Mutations in a minibinder against a ParB/Spo0J HTH domain-containing protein

The target is a ParB/Spo0J HTH domain-containing protein from Flavobacteriales, or possibly one domain of it.

Target sequence: MLKLDPIIQTGMRDAFISMGHGRAIINVLSSNEQLYIYEKVISENLSVRETEALVRSLKPEVKKDTFEKKIVLPNYLKIAKKELSEYLSSCVSINSSAANKGKVTIPFKNKKDFYRILNLLKSEK

Starting binder sequence: SLRREFERIERRMRRFFHMQFVRLIRKLLEEGLMTEREAERILRFFERLFRRFRRAFRREFRRLIS

This is the structural model for those sequences.
């Protein structure tokens, strides 16, 4: 069952947006993304069709539980991802959840691989 | 007419302030400093306050131009 954020329901009740806008926004699963779209609709005076287009632009490429739409991976992290993957011989991934905060994930295949990676990380150069 | 122009300004102000409050609320919700329930209460409170202000202001404006 689809649920529309209560703030947006209030906006419809108070006529800041139409029912058509509400129908377009309710298809977005994440409440955070719903509010992002709502703010855009109000600030840019988007029509129902423009709102539907905005929703479509988010859905096909964003299937994540977290609000990552506004987070652009900085170049230093893209470069670091490549360099770490090459150094560790592992498919390293980097996720940034907030400004200057994030996670580096280093997969390992077995115990030997783990100790290989561990020894590389403990090496002082 | 002057009345129609004033009413258009009122609607634009209402929409602008609503947008500013929504932007602030989004930040507070993301940081965990406000709950969704609190956000809804605050928005409803300001809408009620605006309606009281609008009603009083229109009454005084009508007296001025009458």
């Amino acid at each position: 069952m689809l649920k529309l954020d209560p703030i947006i329901q209030t906006g419809m009740r108070d006529a800041f947006i139409s029912m058509g806008h509400g129908r377009a926004i309710i298809n977005v699963l994440s409440s955070n993304e719903q509010l992002y779209i709502y703010e855009k609709v109000i600030s840019e005076n988007l029509s129902v069709r423009e709102t539907e287009a905005l929703v479509r632009s988010l859905k096909p490429e964003v299937k994540k539980d977290t609000f990552e739409k506004k987070i652009v991976l900085p170049n230093y992290l893209k470069i670091a991802k490549k360099e770490l993957s090459e150094y560790l011989s592992s498919c390293v991934s980097i996720n940034s959840s907030a400004a200057n905060k994030g996670k580096v994930t280093i997969p390992f295949k077995n115990k030997k691989d783990f100790y290989r990676i561990l020894n590389l990380l403990k090496s002082e150069k | 007419s002057l009345r129609r122009e004033f009413e258009r300004i009122e609607r634009r102000m209402r929409r602008f302030f609503h947008m500013q409050f929504v932007r602030l609320i989004r930040k507070l919700l993301e940081e965990g400093l406000m709950t969704e329930r609190e956000a809804e209460r605050i928005l409803r409170f300001f809408e009620r306050l605006f309606r009281r202000f609008r009603r009083a202001f229109r009454r005084e404006f009508r007296r001025l131009i009458s």

All structures and outcomes here are computed predictions of the interface, and none has been tested by experiment.

1. Problem: The starting binder is the first template, the design to which mutations are made. In its helix 2, Glu36 lies near the like-charged target Asp5, and Arg51 forms a salt bridge with target Asp14. How does a mutant with Glu36 to Asp and Arg51 to Glu compare? Solution: It ranks lower, so the template stays. The mutant cannot be placed reliably on the target. An acid facing Asp14 could turn attraction into repulsion, though neither mutation is tested alone.

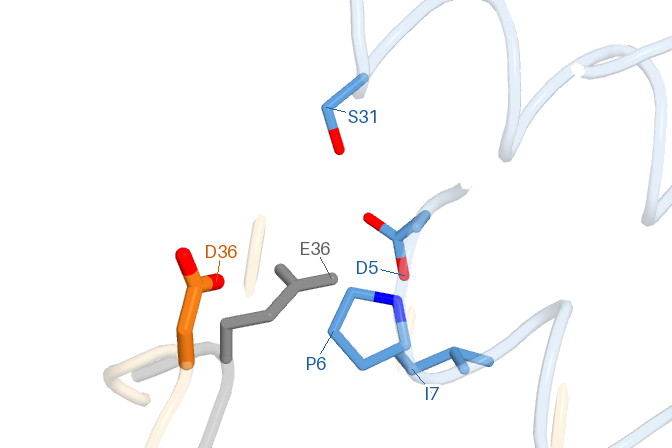
Glu36 to Asp is overlaid on the template's pose near target Asp5, Pro6, Ile7 and Ser31, with the old side chain gray, the new one orange and target residues blue. Dashes in these pictures mark polar contacts in a single prediction; a bond that most other predictions lack is treated as absent in the text.

2. Problem: Binder Arg14, in helix 1, hydrogen-bonds to the backbone of target Asp14 and rests against target Phe16. What does Arg14 to Lys do? Solution: The modelled interaction gets weaker, and the mutation is dropped. No dependable pose emerges. Since lysine keeps the positive charge, arginine's reach or flat guanidinium group probably matters here.

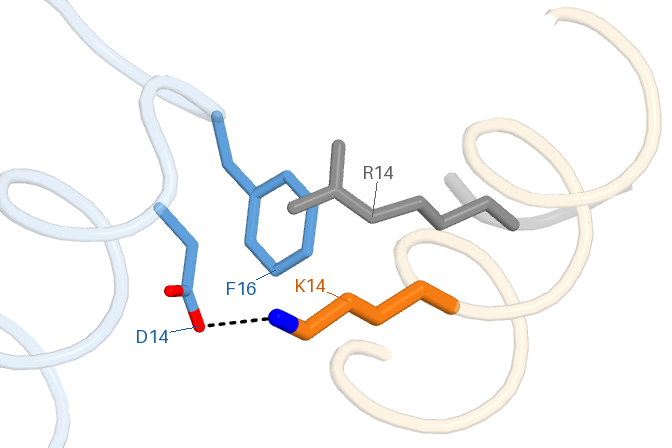
Arg14 to Lys is shown beside target Asp14 and Phe16.

3. Problem: In binder helix 2, Glu40 grazes target Pro6 and Thr10, while Arg44 sits near the similarly positive target Arg13. What follows from Glu40 to His with Arg44 to Val? Solution: The pair comes out behind in the prediction and is discarded. Its position on the target is uncertain. Any relief from repulsion may be outweighed by valine's poor fit in helices or by the loss of Glu40.

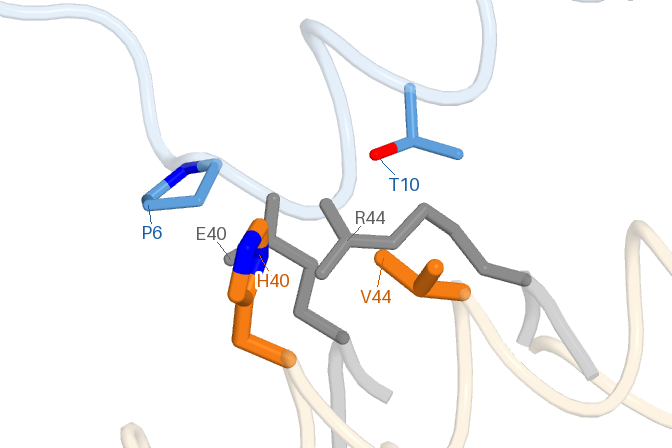
Glu40 to His and Arg44 to Val are overlaid on the template's pose, with target Pro6 and Thr10.

4. Problem: Binder Leu43, in helix 2, touches target Ile7, and binder Arg51 pairs with target Asp14. How do Leu43 to Phe and Arg51 to Tyr fare? Solution: The mutant ranks about level with the template, which is retained. Phe43 spreads across target Pro6, Ile7 and Thr10, while Tyr51 finds no lasting partner. The binder shifts, and its Arg14 trades its earlier contacts for a salt bridge with target Asp14. Gains and losses plausibly cancel.

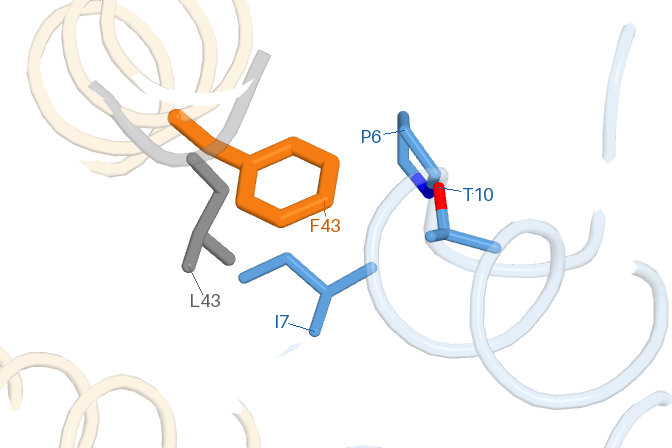
Leu43 to Phe is shown with target Pro6, Ile7 and Thr10, the template overlaid on the mutant's pose.

5. Problem: Binder Arg14 contacts target Asp14 and Phe16, and binder Arg44 lies near target Arg13. What is the effect of Arg14 to Phe with Arg44 to Lys? Solution: This mutant is inferior by the score and is set aside. Its pose is unresolved. Phenylalanine cannot supply arginine's side-chain hydrogen bond, and lysine keeps a like charge at position 44, but their effects cannot be separated.

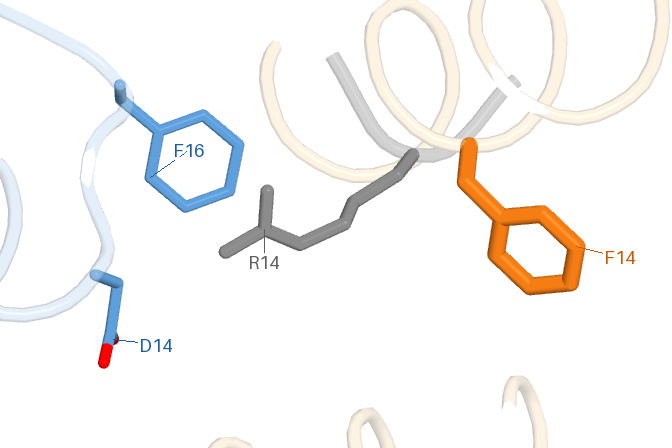
Arg14 to Phe is overlaid on the template's pose beside target Asp14 and Phe16.

6. Problem: Binder Arg14 meets target Asp14 and Phe16. Its neighbour Arg15 lies against target Ile42 and hydrogen-bonds to target Asn45 and the Phe16 backbone. What happens with Arg14 to Asn and Arg15 to Gln? Solution: The mutant ranks far lower, and both arginines stay. No trustworthy placement is found. The shorter, neutral amides probably cannot reproduce the arginines' contacts with the target's loops.

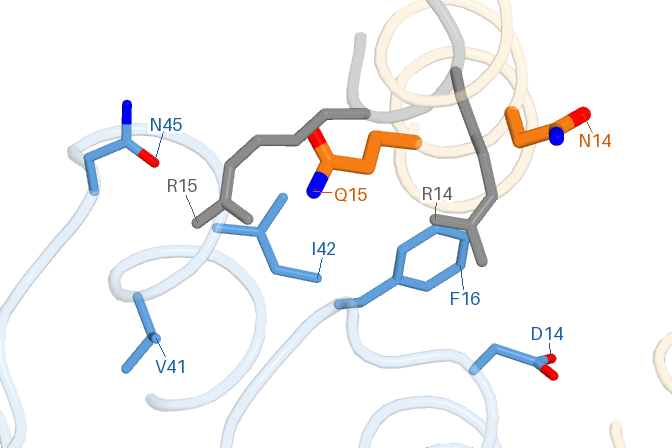
Arg14 to Asn and Arg15 to Gln appear with target Asp14, Phe16, Ile42 and Asn45.

7. Problem: Binder Glu47, in helix 2, presses against target Asp14 although both are negative. How does Glu47 to Gln perform? Solution: It is predicted to destabilize the complex and is not kept. The binding mode becomes uncertain. The template's contacts do not explain this, since removing the charge should ease repulsion.

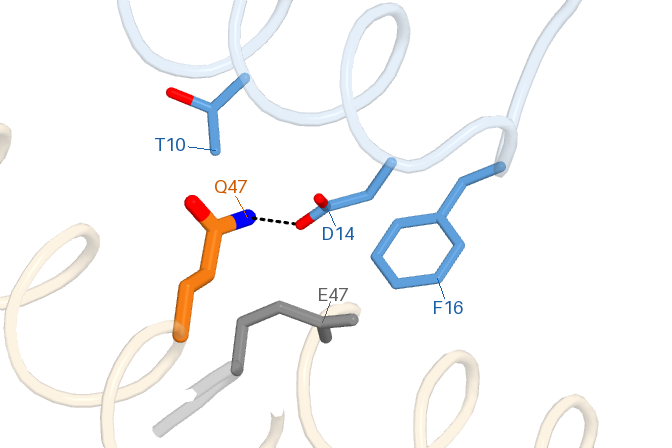
Glu47 to Gln is shown near target Thr10, Asp14 and Phe16.

8. Problem: In binder helix 1, Arg14 engages target Asp14 and Phe16, while Leu29 only brushes target Ile7 and Leu35. What comes of Arg14 to Phe with Leu29 to Ile? Solution: The modelled interaction gets much weaker, leaving the template unchanged. The mutant has no reliable pose. Every replacement of Arg14 has accompanied a decline, and the larger drop than in mutant 5 may reflect β-branched isoleucine disturbing the helix.

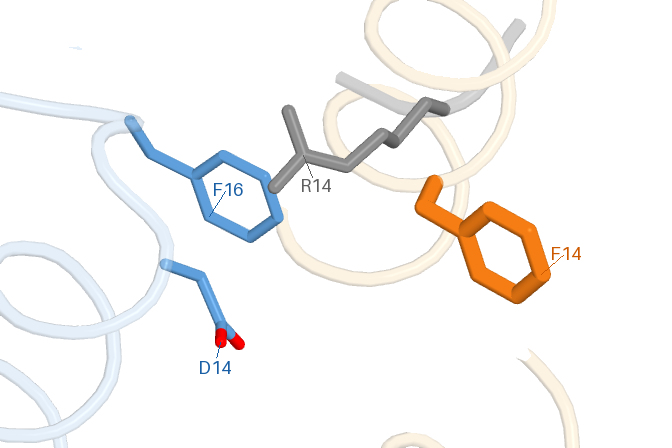
Arg14 to Phe is drawn against target Asp14 and Phe16.

9. Problem: Binder Arg15 links target Phe16, Ile42 and Asn45. Where does Arg15 to Gly stand against the template? Solution: It comes out far behind in the prediction and is rejected. The binder's placement is unclear. Glycine removes the whole side chain and tends to loosen helices, and both effects likely contribute.

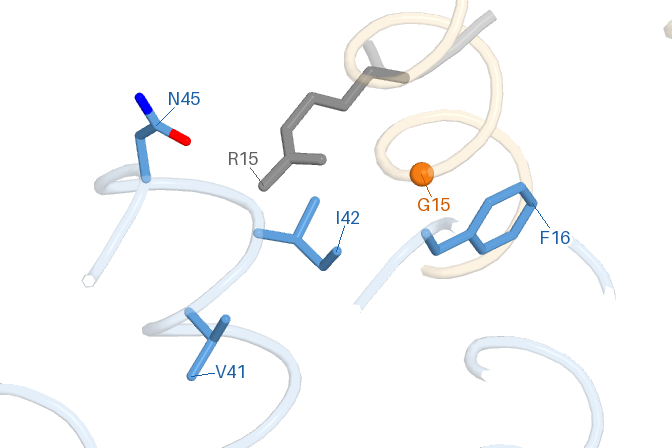
Arg15 to Gly is shown with target Phe16, Val41, Ile42 and Asn45.

10. Problem: Along binder helix 1, Met19 sits against target Ile42 and Ser43, and Arg26 against target Leu35 and Tyr36. What do Met19 to Asn and Arg26 to Trp do together? Solution: By the score the mutant is far inferior, so neither is carried forward. Its contacts cannot be assigned with confidence. Asparagine may be too short and polar for Ile42, or rigid tryptophan may fit poorly where flexible arginine lay.

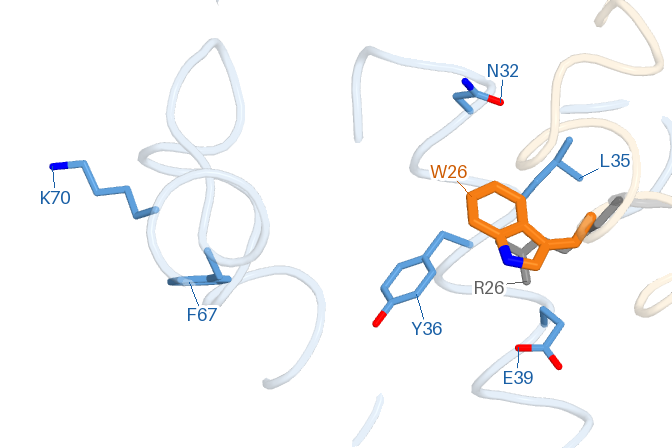
Arg26 to Trp appears among target Asn32, Leu35, Tyr36 and Glu39.

11. Problem: Binder His18, in helix 1, touches target Phe16 and Tyr38 and hydrogen-bonds to the latter. Binder Met19 covers target Ile42 and Ser43. How do His18 to Met and Met19 to Leu compare? Solution: They rank lower, and the template stands. No clear pose results. Losing histidine's ring and hydrogen bond is a plausible cause, though the pairing leaves this open.

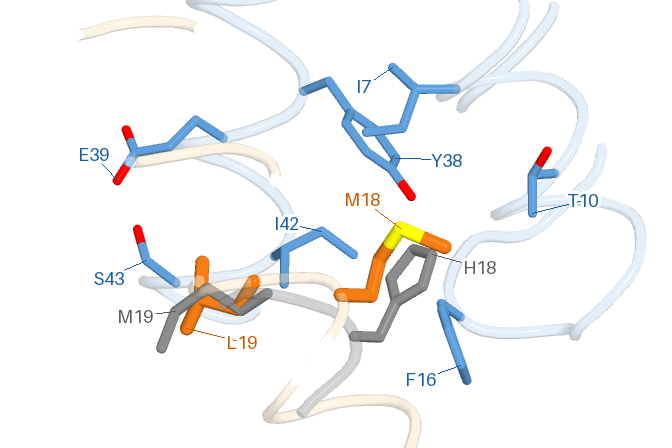
His18 to Met and Met19 to Leu are shown with target Phe16, Tyr38, Ile42 and Ser43.

12. Problem: Binder Met19 contacts target Ile42 and Ser43, and binder Leu43 contacts target Ile7. What results from Met19 to Leu with Leu43 to Asn? Solution: The mutant ranks higher and becomes the template. Both new residues keep the old partners, and Asn43 adds a hydrogen bond to target Thr10. The pose shifts, bringing binder Arg15, His18 and Phe21 against target Phe16, Thr10 and Ile7, respectively. Binder Glu36 and Glu47 escape their like-charged neighbours, while Arg14 loses its bond to the target backbone. Added contacts and reduced repulsion may explain the gain, which cannot be credited to either mutation alone.

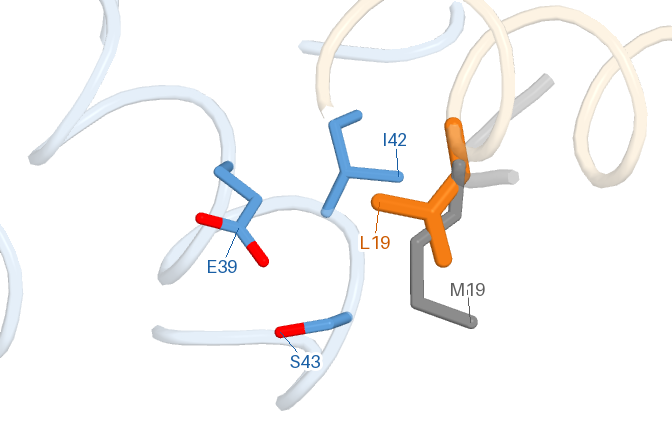
Met19 to Leu is shown beside target Glu39, Ile42 and Ser43.

13. Problem: Binder His18 now touches target Thr10, Phe16 and Tyr38, still hydrogen-bonding to Tyr38. What does His18 to Ala do? Solution: The modelled interaction gets weaker, so histidine stays. Ala18 reaches only Phe16, and binder Val22 picks up target Leu35. A methyl group apparently cannot replace a ring that both fills this space and offers a polar bond.

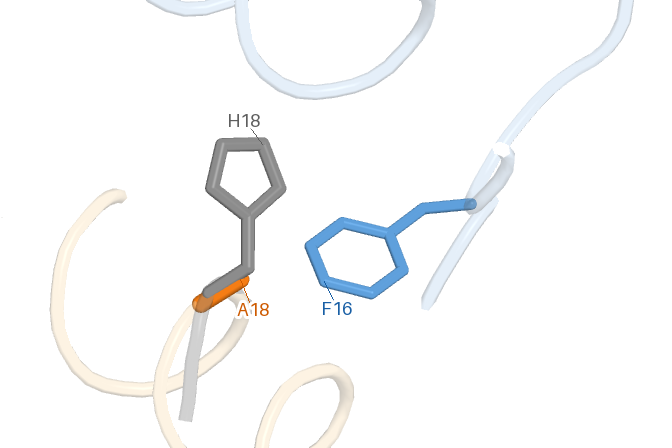
His18 to Ala is shown with target Phe16, the template overlaid on the mutant's pose.

14. Problem: Binder His18 meets target Thr10, Phe16 and Tyr38, whereas Ser66, at the binder's C-terminus, has no persistent target contact. How does His18 to Ala fare alongside Ser66 to Asn? Solution: This combination comes out behind in the prediction and is dropped. Ala18 again keeps only Phe16, Asn66 finds no steady partner, and binder Val22 gains target Ile7. Given mutant 13, the missing histidine is the likely cause.

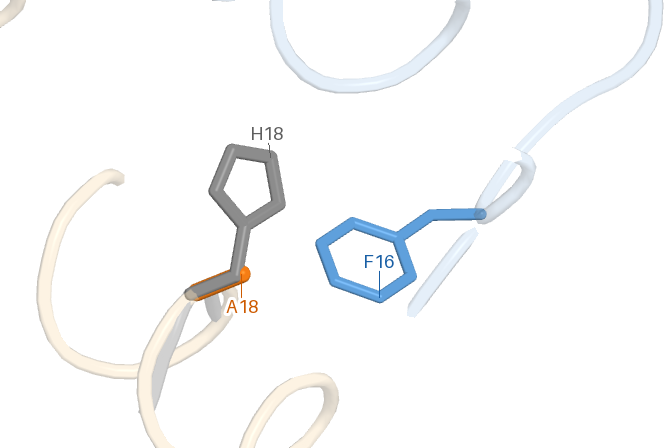
His18 to Ala appears beside target Phe16, with the template laid onto this mutant's pose.

15. Problem: In binder helix 2, Asn43 touches target Ile7 and hydrogen-bonds to target Thr10. Binder Glu47 now lies against Thr10, hydrogen-bonds to it and forms a salt bridge with target Arg13. What follows from Asn43 to Ser and Glu47 to Leu? Solution: The pair is predicted to destabilize the complex and is not adopted. Ser43 still touches Ile7 and Leu47 touches Thr10, but their polar links vanish. A new salt bridge from binder Arg14 to target Asp14, and contact between binder His18 and Ile7, seem insufficient to compensate.

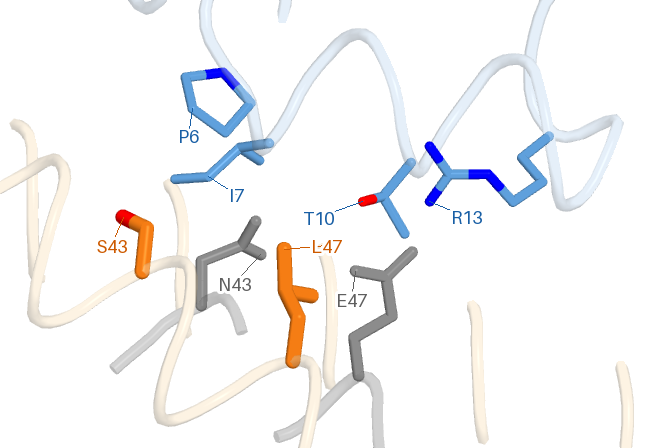
Asn43 to Ser and Glu47 to Leu are drawn with target Pro6, Ile7, Thr10 and Arg13.

16. Problem: Binder Arg11, in helix 1, makes only glancing contact with target Phe16. What is the effect of Arg11 to Phe? Solution: The modelled interaction gets stronger, and this mutant takes over as the template. Phe11 settles against target Ala15 and Phe16. An aromatic ring probably suits this nonpolar stretch of loop better than a flexible, charged side chain does.

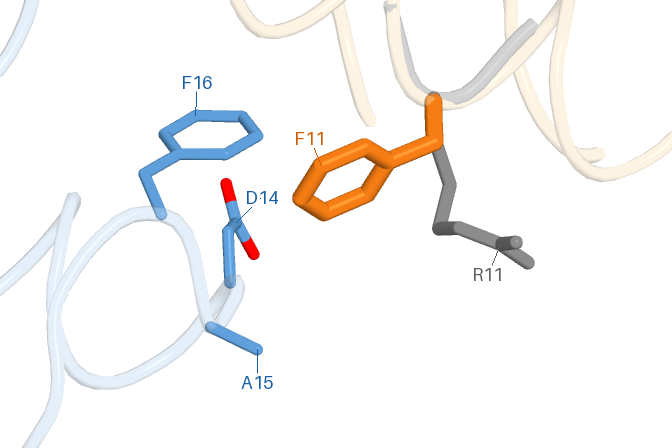
Arg11 to Phe is shown with target Asp14, Ala15 and Phe16, the template overlaid on the mutant's pose.

17. Problem: Binder Arg3 and Phe6, early in helix 1, have no sustained contact with the target. How do Arg3 to Tyr and Phe6 to Tyr perform? Solution: The mutant comes out ahead in the prediction, and both mutations join the template. Neither tyrosine engages the target steadily, so contacts do not explain the gain. An effect on the binder's own fold is possible.

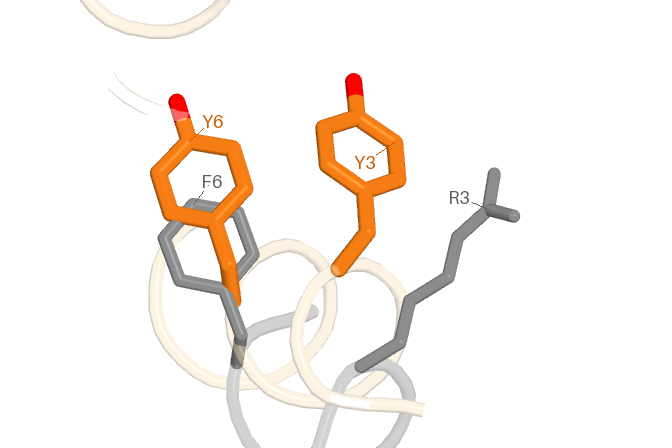
Arg3 to Tyr and Phe6 to Tyr are shown, with no target residue near enough to draw.

18. Problem: Binder Val22, in helix 1, nestles against target Tyr38 and Glu39, while Gly32, in the binder's connecting loop, has no regular target partner. What happens with Val22 to His and Gly32 to Asp? Solution: The mutant ranks far lower and is discarded. It cannot be positioned with confidence. Histidine may crowd a site suited to a small nonpolar residue, or the loop may need glycine's flexibility.

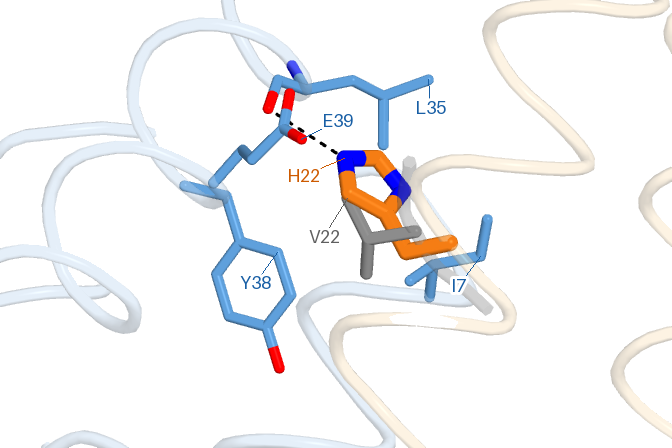
Val22 to His appears among target Ile7, Leu35, Tyr38 and Glu39.

19. Problem: In binder helix 1, Phe17 has no consistent target contact, and Glu30 hydrogen-bonds through its backbone to target Asn100. What do Phe17 to Leu and Glu30 to Arg do? Solution: The mutant is about equal by the score, and the template is kept. Neither new residue holds a target contact, and binder Arg51 comes near the like-charged target Arg13. The link to Asn100 seems to contribute little.

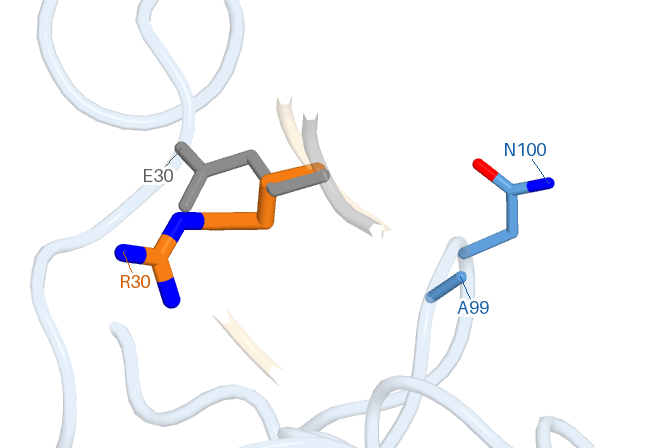
Glu30 to Arg is shown near target Ala99 and Asn100.

The best design overall is mutant 17, carrying Arg3 to Tyr, Phe6 to Tyr, Arg11 to Phe, Met19 to Leu and Leu43 to Asn. It ranks far higher than the starting binder, and its interface is predicted with confidence.

Final binder sequence: SLYREYERIEFRMRRFFHLQFVRLIRKLLEEGLMTEREAERINRFFERLFRRFRRAFRREFRRLIS

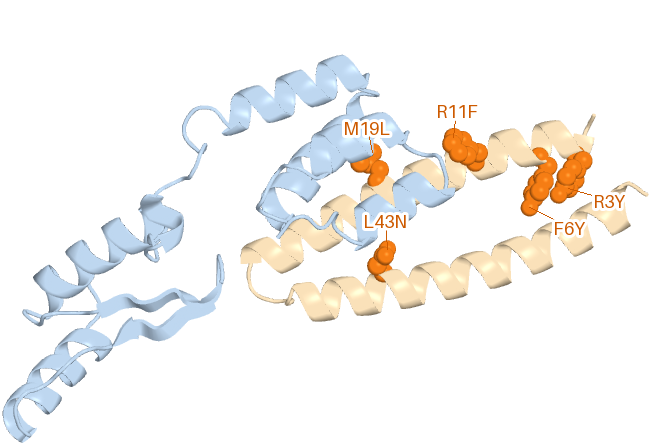
The whole final complex is shown with the target pale blue, the binder pale orange and the side chains that differ from the start as orange spheres.

Against this target, the predictions favor a binder whose helix 1 covers the target's Phe16 loop and the helical face from Leu35 to Ser43. Single mutations give the clearest evidence. They support phenylalanine at binder position 11 against target Ala15 and Phe16, arginine at 14 against Phe16, arginine at 15 reaching Ile42 and Asn45, and histidine at 18 bonding to Tyr38. The final model also places nonpolar binder Leu19 on target Ile42, compact Val22 on target Tyr38, and Phe21 and Ile25 on target Ile7, while binder Arg23 and Arg26 form salt bridges with target Glu39.

On binder helix 2, the predictions favor polar partners for target Thr10: asparagine at 43, supported only by paired mutations, and glutamate at 47, which also pairs with target Arg13.

They disfavor replacing binder Arg14 or Arg15, shrinking His18, and neutralizing Glu47, even where a model shows it beside a like charge. With less certainty, because these came in pairs, they also argue against a short polar residue at binder position 19, bulky rings at 22 or 26, loss of the loop's Gly32, and an acid at 51.